Mutating a minibinder against dephospho-CoA kinase

The target was dephospho-CoA kinase from Mycoplasmatota: MVAIIGEVASGKTFFVNQLKEMGYKVFISDEYVNFLYEKNDEIKNNFRKVFGDLVIQNNKISKEFLKQKIRENFEYIYTIEDMVFPHIFSHFKTQKYDFAEIPVLVSKNINFLTFFNKVINVVPSTEKLDLQRKKRNVDNSFFDALNNKNASFLAKNTLFMNIDIVNIYEYNHQNTELIKKFLIDNNILN

The starting binder was an 88-residue minibinder: MKYTAEEVEKALSEFRKALFDGEFNDKASLNKVLDKLAELAEVLPEETRKYIERVIAEAKKEEDEEDILFFAFAVTRLFSFFLAQMKQ

Modelled complex:
């Protein structure tokens, strides 16, 4: 399976949508986490035990409540990851995808790299980089900036734990034909 | 070895809290954090230590103090992952 990482506003969603148009099966971590927060009773019960009843709003785990908790104490991010990431890990053991879009490849107690033979990092254009810098002071911008730096950090280390990380630039993913060429050139197809 | 893995993890947790609380807000203080992280990396096997040292060097190249802060934060998280791998 091939991991897709990249900074917020990098064009990652556009790239992923084109992969789906080409017929690839793509896992989207944010969508799966939203599903867990809404539908998984074990996760909801564990979150209620740790954070109290207010973590559940409209019968689902409130992302806004969790962001507030992380601002009060950053170490809650590890508490959240420890409750959520094992479900994603188990999902990858039983479900096959061509690509997985994920914001974090490793956490303190979870290593997703065991599922991947290559990582694609989606590099933002200069325009998108400027937009990111302007938005860092928006609500929850610190949390988003931290995830962006994790992706940028991994992209600067091309051989992390024996897994290749390749950059895709805006000029490589403007259309599905250019994406196909990129995948072939990097031995991702076939 | 000057440090145990447990002592280093405690220091990493303390650094994450201090960084998040804004206790290090200029380039000089952030570079001191990065230097301490490089010192603590001696607890790691050579291969993973070299990864941490390389990332620290990249963080020091950043011009924006906020970018250095977020890189330092990311280094503490990767470091904690490597420490957890050592206990397996």
């Amino acid at each position: 399976m091939v991991a897709i990482i990249g900074e917020v506003a990098s064009g990652k969603t556009f790239f992923v949508n084109q992969l789906k148009e080409m017929g690839y099966k793509v896992f989207i971590s944010d969508e799966y986490v939203n599903f867990l927060y809404e539908k998984n009773d074990e996760i909801k019960n564990n979150f209620r035990k740790v954070f109290g009843d207010l973590v559940i709003q409209n019968n689902k785990i409130s992302k806004e409540f969790l962001k507030q908790k992380i601002r009060e104490n950053f170490e809650y991010i590890y508490t959240i990851e420890d409750m959520v990431f094992p479900h994603i890990f188990s999902h990858f053991k039983t479900q096959k995808y061509d690509f997985a879009e994920i914001p974090v490849l490793v956490s303190k107690n979870i290593n997703f790299l065991t599922f991947f033979n290559k990582v694609i990092n989606v590099v933002p254009s200069t325009e998108k980089l400027d937009l990111q810098r302007k938005k860092r002071n928006v609500d929850n911008s610190f949390f988003d900036a931290l995830n962006n730096k994790n992706a940028s950090f991994l992209a600067k280390n091309t051989l992390f734990m024996n897994i290749d990380i390749v950059n895709i630039y805006e000029y490589n993913h403007q259309n599905t034909e250019l994406i196909k060429k990129f995948l072939i050139d990097n031995n991702i197809l076939n | 070895m000057k440090y145990t893995a447990e002592e280093v993890e405690k220091a990493l947790s303390e650094f994450r809290k201090a960084l998040f609380d804004g206790e290090f807000n200029d380039k000089a203080s952030l570079n001191k954090v990065l230097d301490k992280l490089a010192e603590l990396a001696e607890v790691l096997p050579e291969e993973t230590r070299k990864y941490i040292e390389r990332v620290i060097a990249e963080a020091k190249k950043e011009e924006d103090e906020e970018d250095i802060l977020f890189f330092a934060f990311a280094v503490t998280r990767l470091f904690s992952f490597f420490l957890a791998q050592m206990k397996q």

All structures and outcomes here were computed, and none was measured in an experiment.

Trial 1 introduced Y51Q/F71N/A84G into the binder, and the modelled interface improved. In helix 3, Y51 had rested against target N157 and F160, whereas Q51 only grazed L159. In helix 4, N71 kept target F153 but gave up K149 and K156, and G84 drew back from target K108. Binder E58 and A74 found new contacts, so smaller side chains may have let the helices settle closer, though no single mutation could be credited. All three were carried forward.

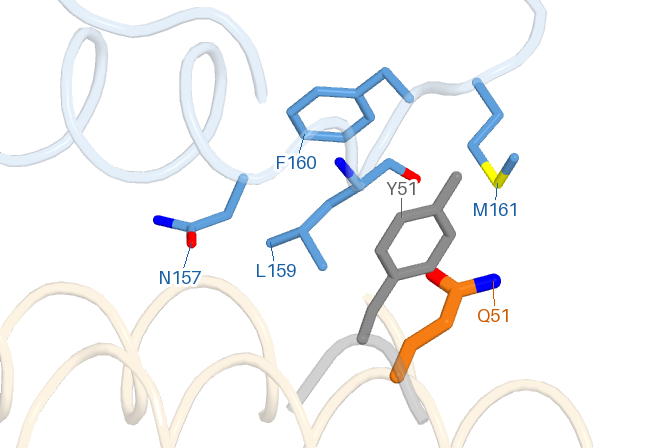
Y51Q near target N157, L159 and F160, with the old side chain in gray, the new one in orange and target residues in blue. Dashes in these pictures mark polar contacts in a single prediction; the text counts only contacts that most of the models share.

Trial 2, F20Y/E58H, came out far behind in the prediction and was dropped. F20, in helix 1, had nestled among target R71, F74, F142 and F143, while E58, in helix 3, had lain against F153 and N157. The mutant could not be placed reliably on the target. A hydroxyl may be unwelcome in that largely aromatic patch, but the histidine could also have been responsible.

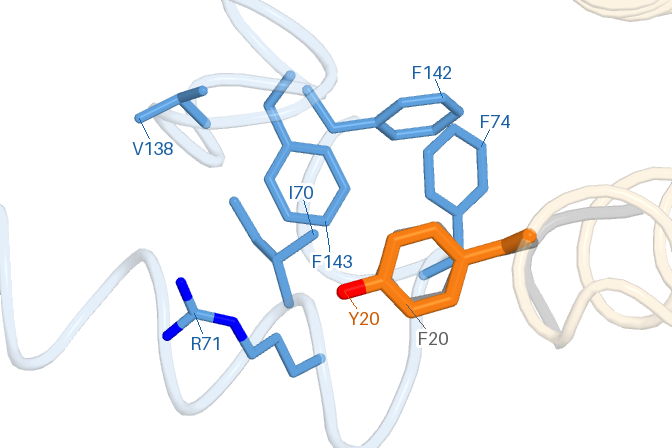
F20Y beside target R71, F74, F142 and F143.

With F24Y in trial 3, the modelled interface was essentially unchanged. Neither ring made lasting contact with the target from this loop position, which probably explains why the extra hydroxyl mattered so little. F24 was retained.

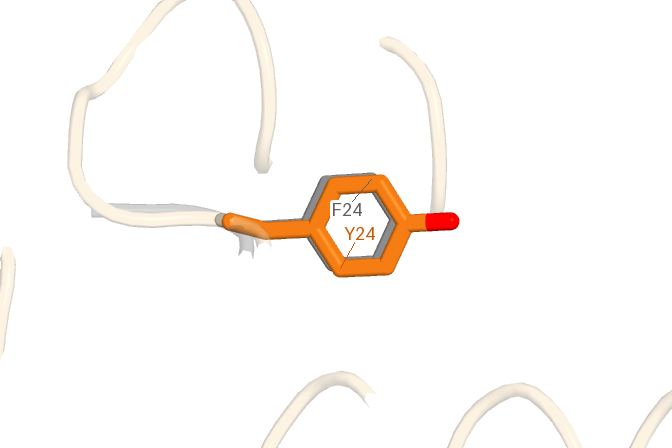
F24Y, with no target residue close enough to draw.

Trial 4 combined R16E/L78N/F81M, and the modelled interface deteriorated sharply. In helix 1, R16 had formed a salt bridge with target E75 and leaned on F74 and Y78. In helix 4, L78 had met target L154 and F160, and F81 had met V106, S107 and N111. No dependable binding arrangement emerged for the mutant. Placing an acid opposite E75, making a hydrophobic contact polar and removing a ring were all plausible causes, and the set was rejected.

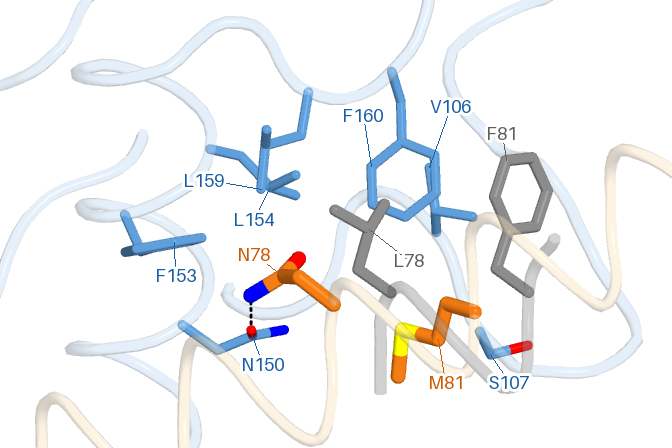
F81M and L78N near target V106, S107, L154 and F160.

S80T, in trial 5, came out about level in the prediction. The added methyl group in helix 4 turned a glancing touch on target K108 into a fuller contact, and binder R77 gained a hydrogen bond to target Y78. However, R77 lost its bond to the target V106 backbone, and binder E9 its salt bridge with K108. Gains and losses apparently cancelled, and S80 stayed.

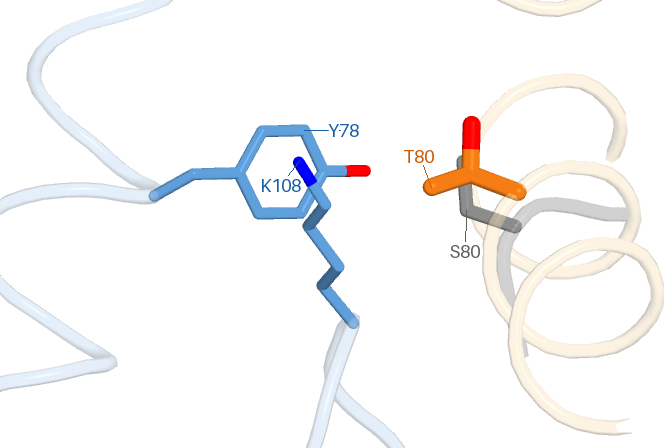
S80T beside target Y78 and K108.

In trial 6, E9Q/S13K/F70E fell behind the best design so far in the prediction. In helix 1, Q9 lost the salt bridge with target K108, and K13 touched target E75 without the hydrogen bond that serine had made. In helix 4, F70 had spread across target R136, F142, A145, L146 and K149. E70 formed a salt bridge with R136 but let go of F142 and A145. The new ion pair seemingly did not repay the combined losses, and none of the mutations was kept.

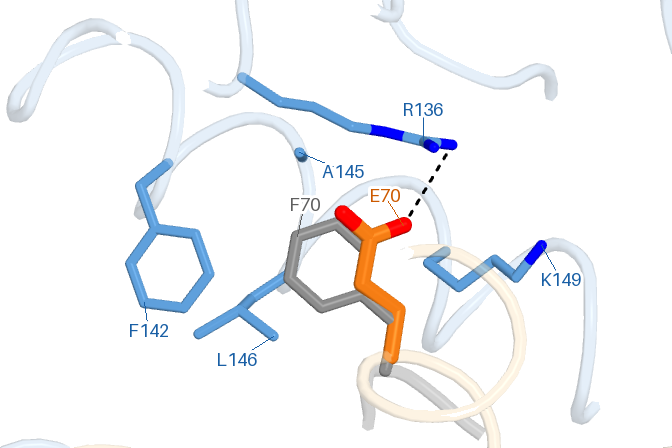
F70E among target R136, F142, A145, L146 and K149.

Trial 7 tested F81W alone, and the design came out far behind in the prediction. Phenylalanine had fitted against the target loop bearing V106, S107 and N111, but with tryptophan no convincing complex was obtained. The larger indole was presumably a poor match for the shape of this site, so F81 remained.

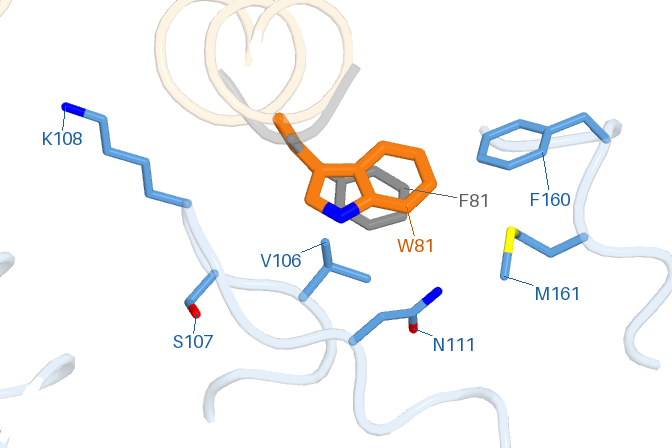
F81W near target V106, S107, N111 and F160.

The modelled interface improved with T48N in trial 8. Neither residue held a steady contact with the target from this position in helix 3, and the only gain was that binder R16 now lay against target E75, its salt-bridge partner. The contacts did not really explain the improvement. N48 joined the best design so far.

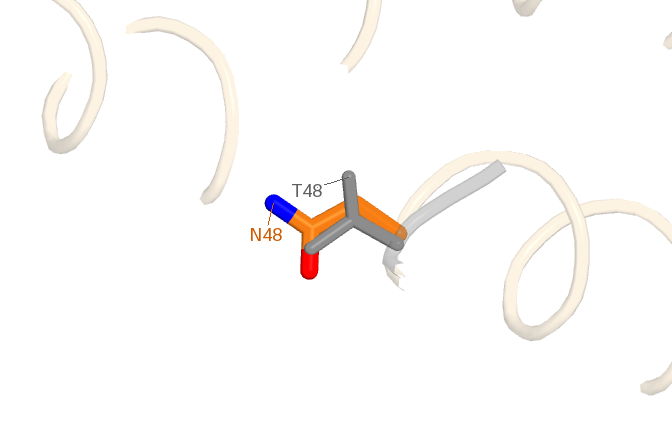
T48N, with no target residue near enough to be shown.

Trial 9 made F81H, and the modelled interface deteriorated greatly. Histidine kept target V106, reached F160 and formed a hydrogen bond to the S107 backbone, but it no longer lay snugly against S107 and N111. Since a smaller polar ring and a larger ring had both fared badly, the site appeared to need the particular size and nonpolar face of phenylalanine. The mutation was discarded.

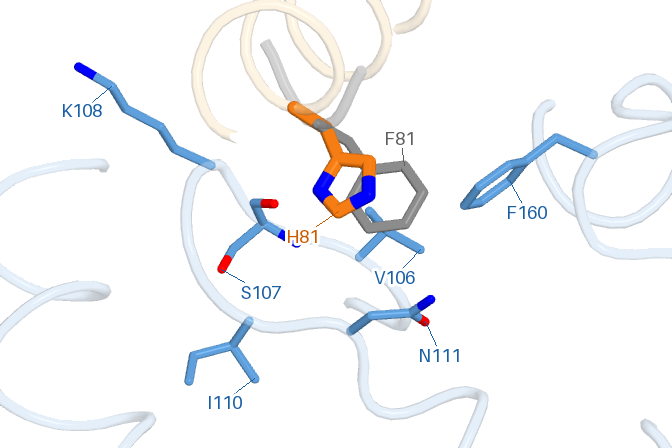
F81H beside target V106, S107, N111 and F160.

V55K/F70L, in trial 10, ended far behind in the prediction and was not adopted. V55, in helix 3, had touched target F153 and N157. Lysine kept F153 and hydrogen-bonded to its backbone, but lost N157. L70 preserved the ring's contacts apart from target R136. A long charged residue beside F153 may have been costly, as may the loss of a broad aromatic face at 70, but the trial could not separate them.

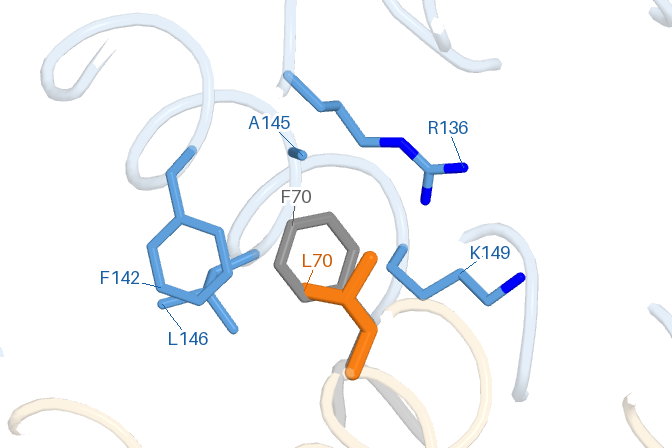
F70L among target R136, F142, A145, L146 and K149.

Q51H made no appreciable difference to the prediction in trial 11. By then Q51 rested against target T158, and histidine exchanged this for faint contacts with L159 and F160. The position seemed to be a tolerant one at the edge of the interface, and Q51 was left in place.

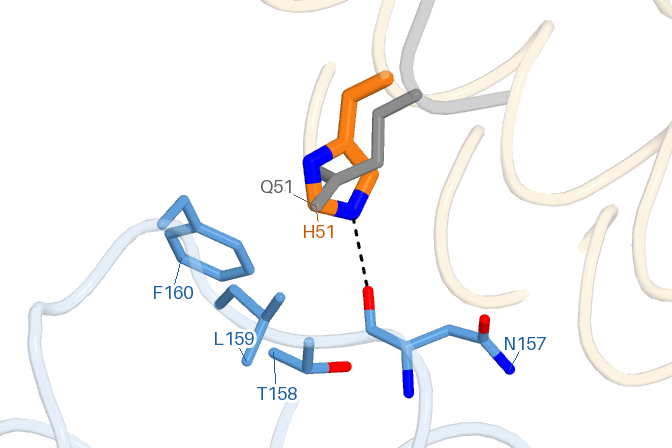
Q51H near target N157, T158, L159 and F160.

Trial 12 paired S13N/F70T, and the modelled interface deteriorated. N13 still touched target E75 but lacked serine's hydrogen bond. T70 retained only target K149, giving up R136, F142, A145 and L146. A short, branched side chain probably could not cover this patch, although the effect of S13N was not isolated. Both mutations were set aside.

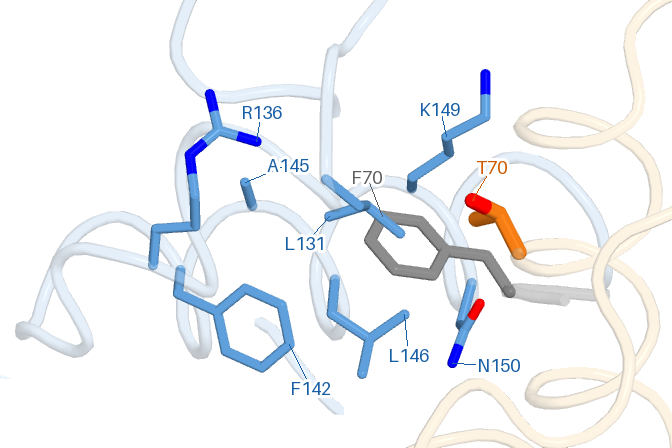
F70T near target R136, F142, L146 and K149.

R77V put the design far behind in the prediction in trial 13. From helix 4, arginine had formed a salt bridge with target E81, touched V104 and hydrogen-bonded to the V106 backbone. Valine met only target S107, and the salt bridges from binder E9 to target K108 and from binder R16 to target E75 also vanished. Arginine's reach and charged tip apparently anchored this region, and R77 was kept.

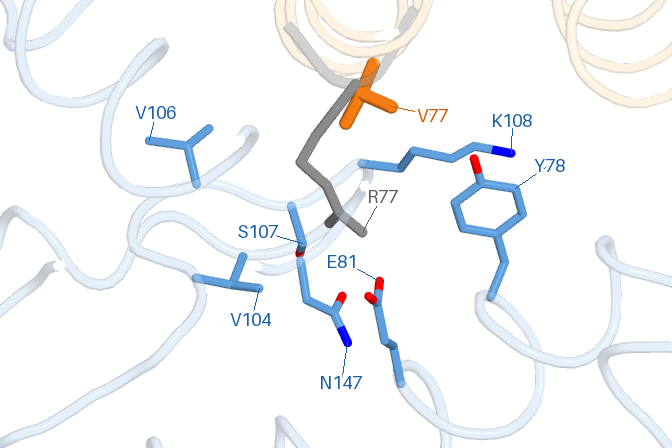
R77V near target Y78, E81, V104, V106 and S107.

In trial 14, the modelled interface deteriorated with F73M. This helix 4 position touched target F74 and L146 both before and after the mutation, so the contacts alone did not account for the result. A flexible chain may simply fill the space less well than a flat, rigid ring. Methionine was not taken forward.

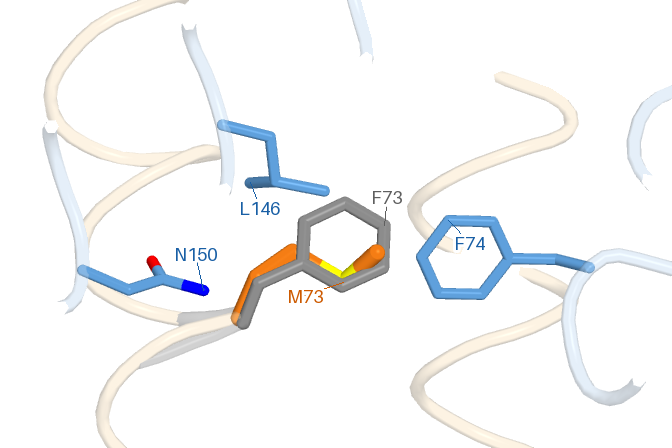
F73M beside target F74, L146 and N150.

Trial 15 tried F73Y, which came out behind in the prediction. Tyrosine kept target F74 and L146 and also reached N150, but binder R16 slipped off target F74 and binder F20 off target R71. The hydroxyl may have nudged helix 1 out of place. Together with the methionine result, this suggested a preference for an unsubstituted ring, and F73 stayed.

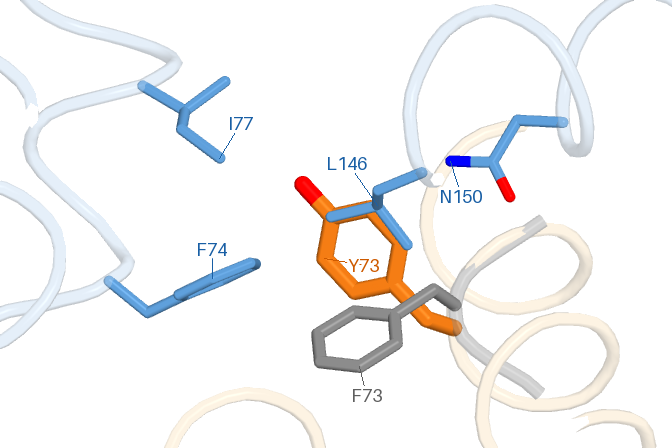
F73Y beside target F74, I77, L146 and N150.

With L78Y/F81M in trial 16, the modelled interface deteriorated severely. Y78 in the binder kept target L154 and added F160, while M81 kept target V106 but traded S107 and N111 for M161. The result fitted the apparent need for phenylalanine at 81. It said little about position 78, which had never been changed without F81M. The pair was rejected.

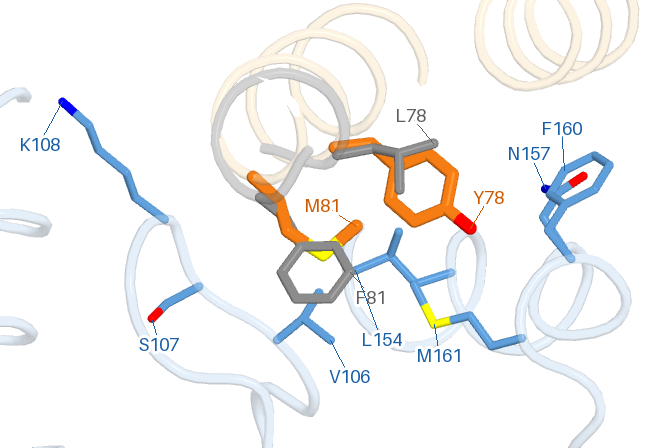
F81M and L78Y near target V106, L154, F160 and M161.

Trial 17 brought in S13A/R54H, and the design came out ahead in the prediction. A13 stayed against target E75 without a hydrogen bond, showing that this bond was dispensable here. In helix 3, R54 had only brushed target N157, T158 and L159, whereas H54 hydrogen-bonded to the N157 backbone. Binder D64 also gained a salt bridge with target R133. The new bonds may have helped, as may alanine's preference for helices, but the mutations were not tested separately. Both were carried forward.

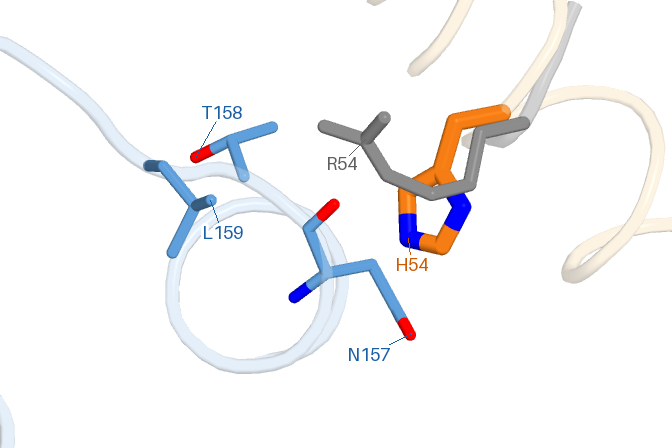
R54H beside target N157, T158 and L159.

N31H, in trial 18, left the modelled interface much as it was. Neither side chain engaged the target consistently from helix 2, so there was probably little to gain or lose, and N31 was retained.

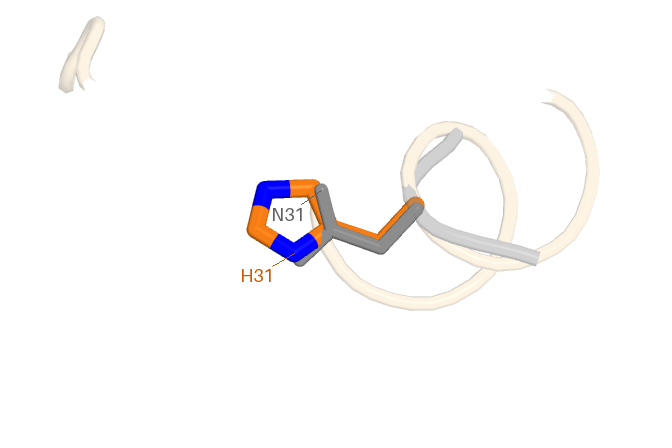
N31H, with no target residue within drawing distance.

The best design overall came from trial 17 and carried S13A/T48N/Y51Q/R54H/F71N/A84G. It came out far ahead of the starting binder in the prediction, and its interface was modelled with confidence.

Its sequence was: MKYTAEEVEKALAEFRKALFDGEFNDKASLNKVLDKLAELAEVLPEENRKQIEHVIAEAKKEEDEEDILFNAFAVTRLFSFFLGQMKQ

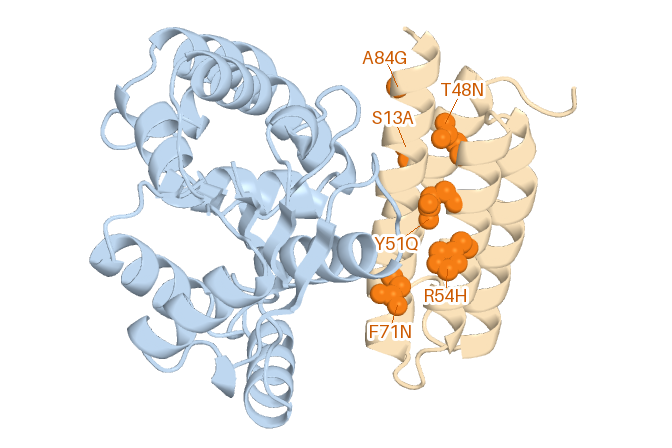
The whole final complex, with the target in pale blue, the binder in pale orange and side chains that differ from the start as orange spheres.

Against this target, the predictions favored a binder that preserved the core contacts of helix 4. The clearest evidence, from single mutations, was for phenylalanine at 81 against the target V106 loop, arginine at 77 reaching target E81 and the V106 backbone, and phenylalanine at 73 against target F74 and L146. Combined mutations gave weaker support to keeping F20 and F70 around target F142, R16 opposite target E75, and nonpolar V55 and L78 near target F153 and L154. Binder D64, E66 and D67 complemented target R133, R136 and K149, but were never varied.

The favored changes lay around that core: small residues at 13 and 84, polar amides at 48, 51 and 71, and histidine at 54 facing the target N157 backbone, although only T48N was tested alone. Positions 24, 31 and 80 tolerated the substitutions tried. The predictions argued against resizing the core phenylalanines, making them more polar or shortening R77, and a new hydrogen bond or salt bridge did not rescue any design that had given up a core ring.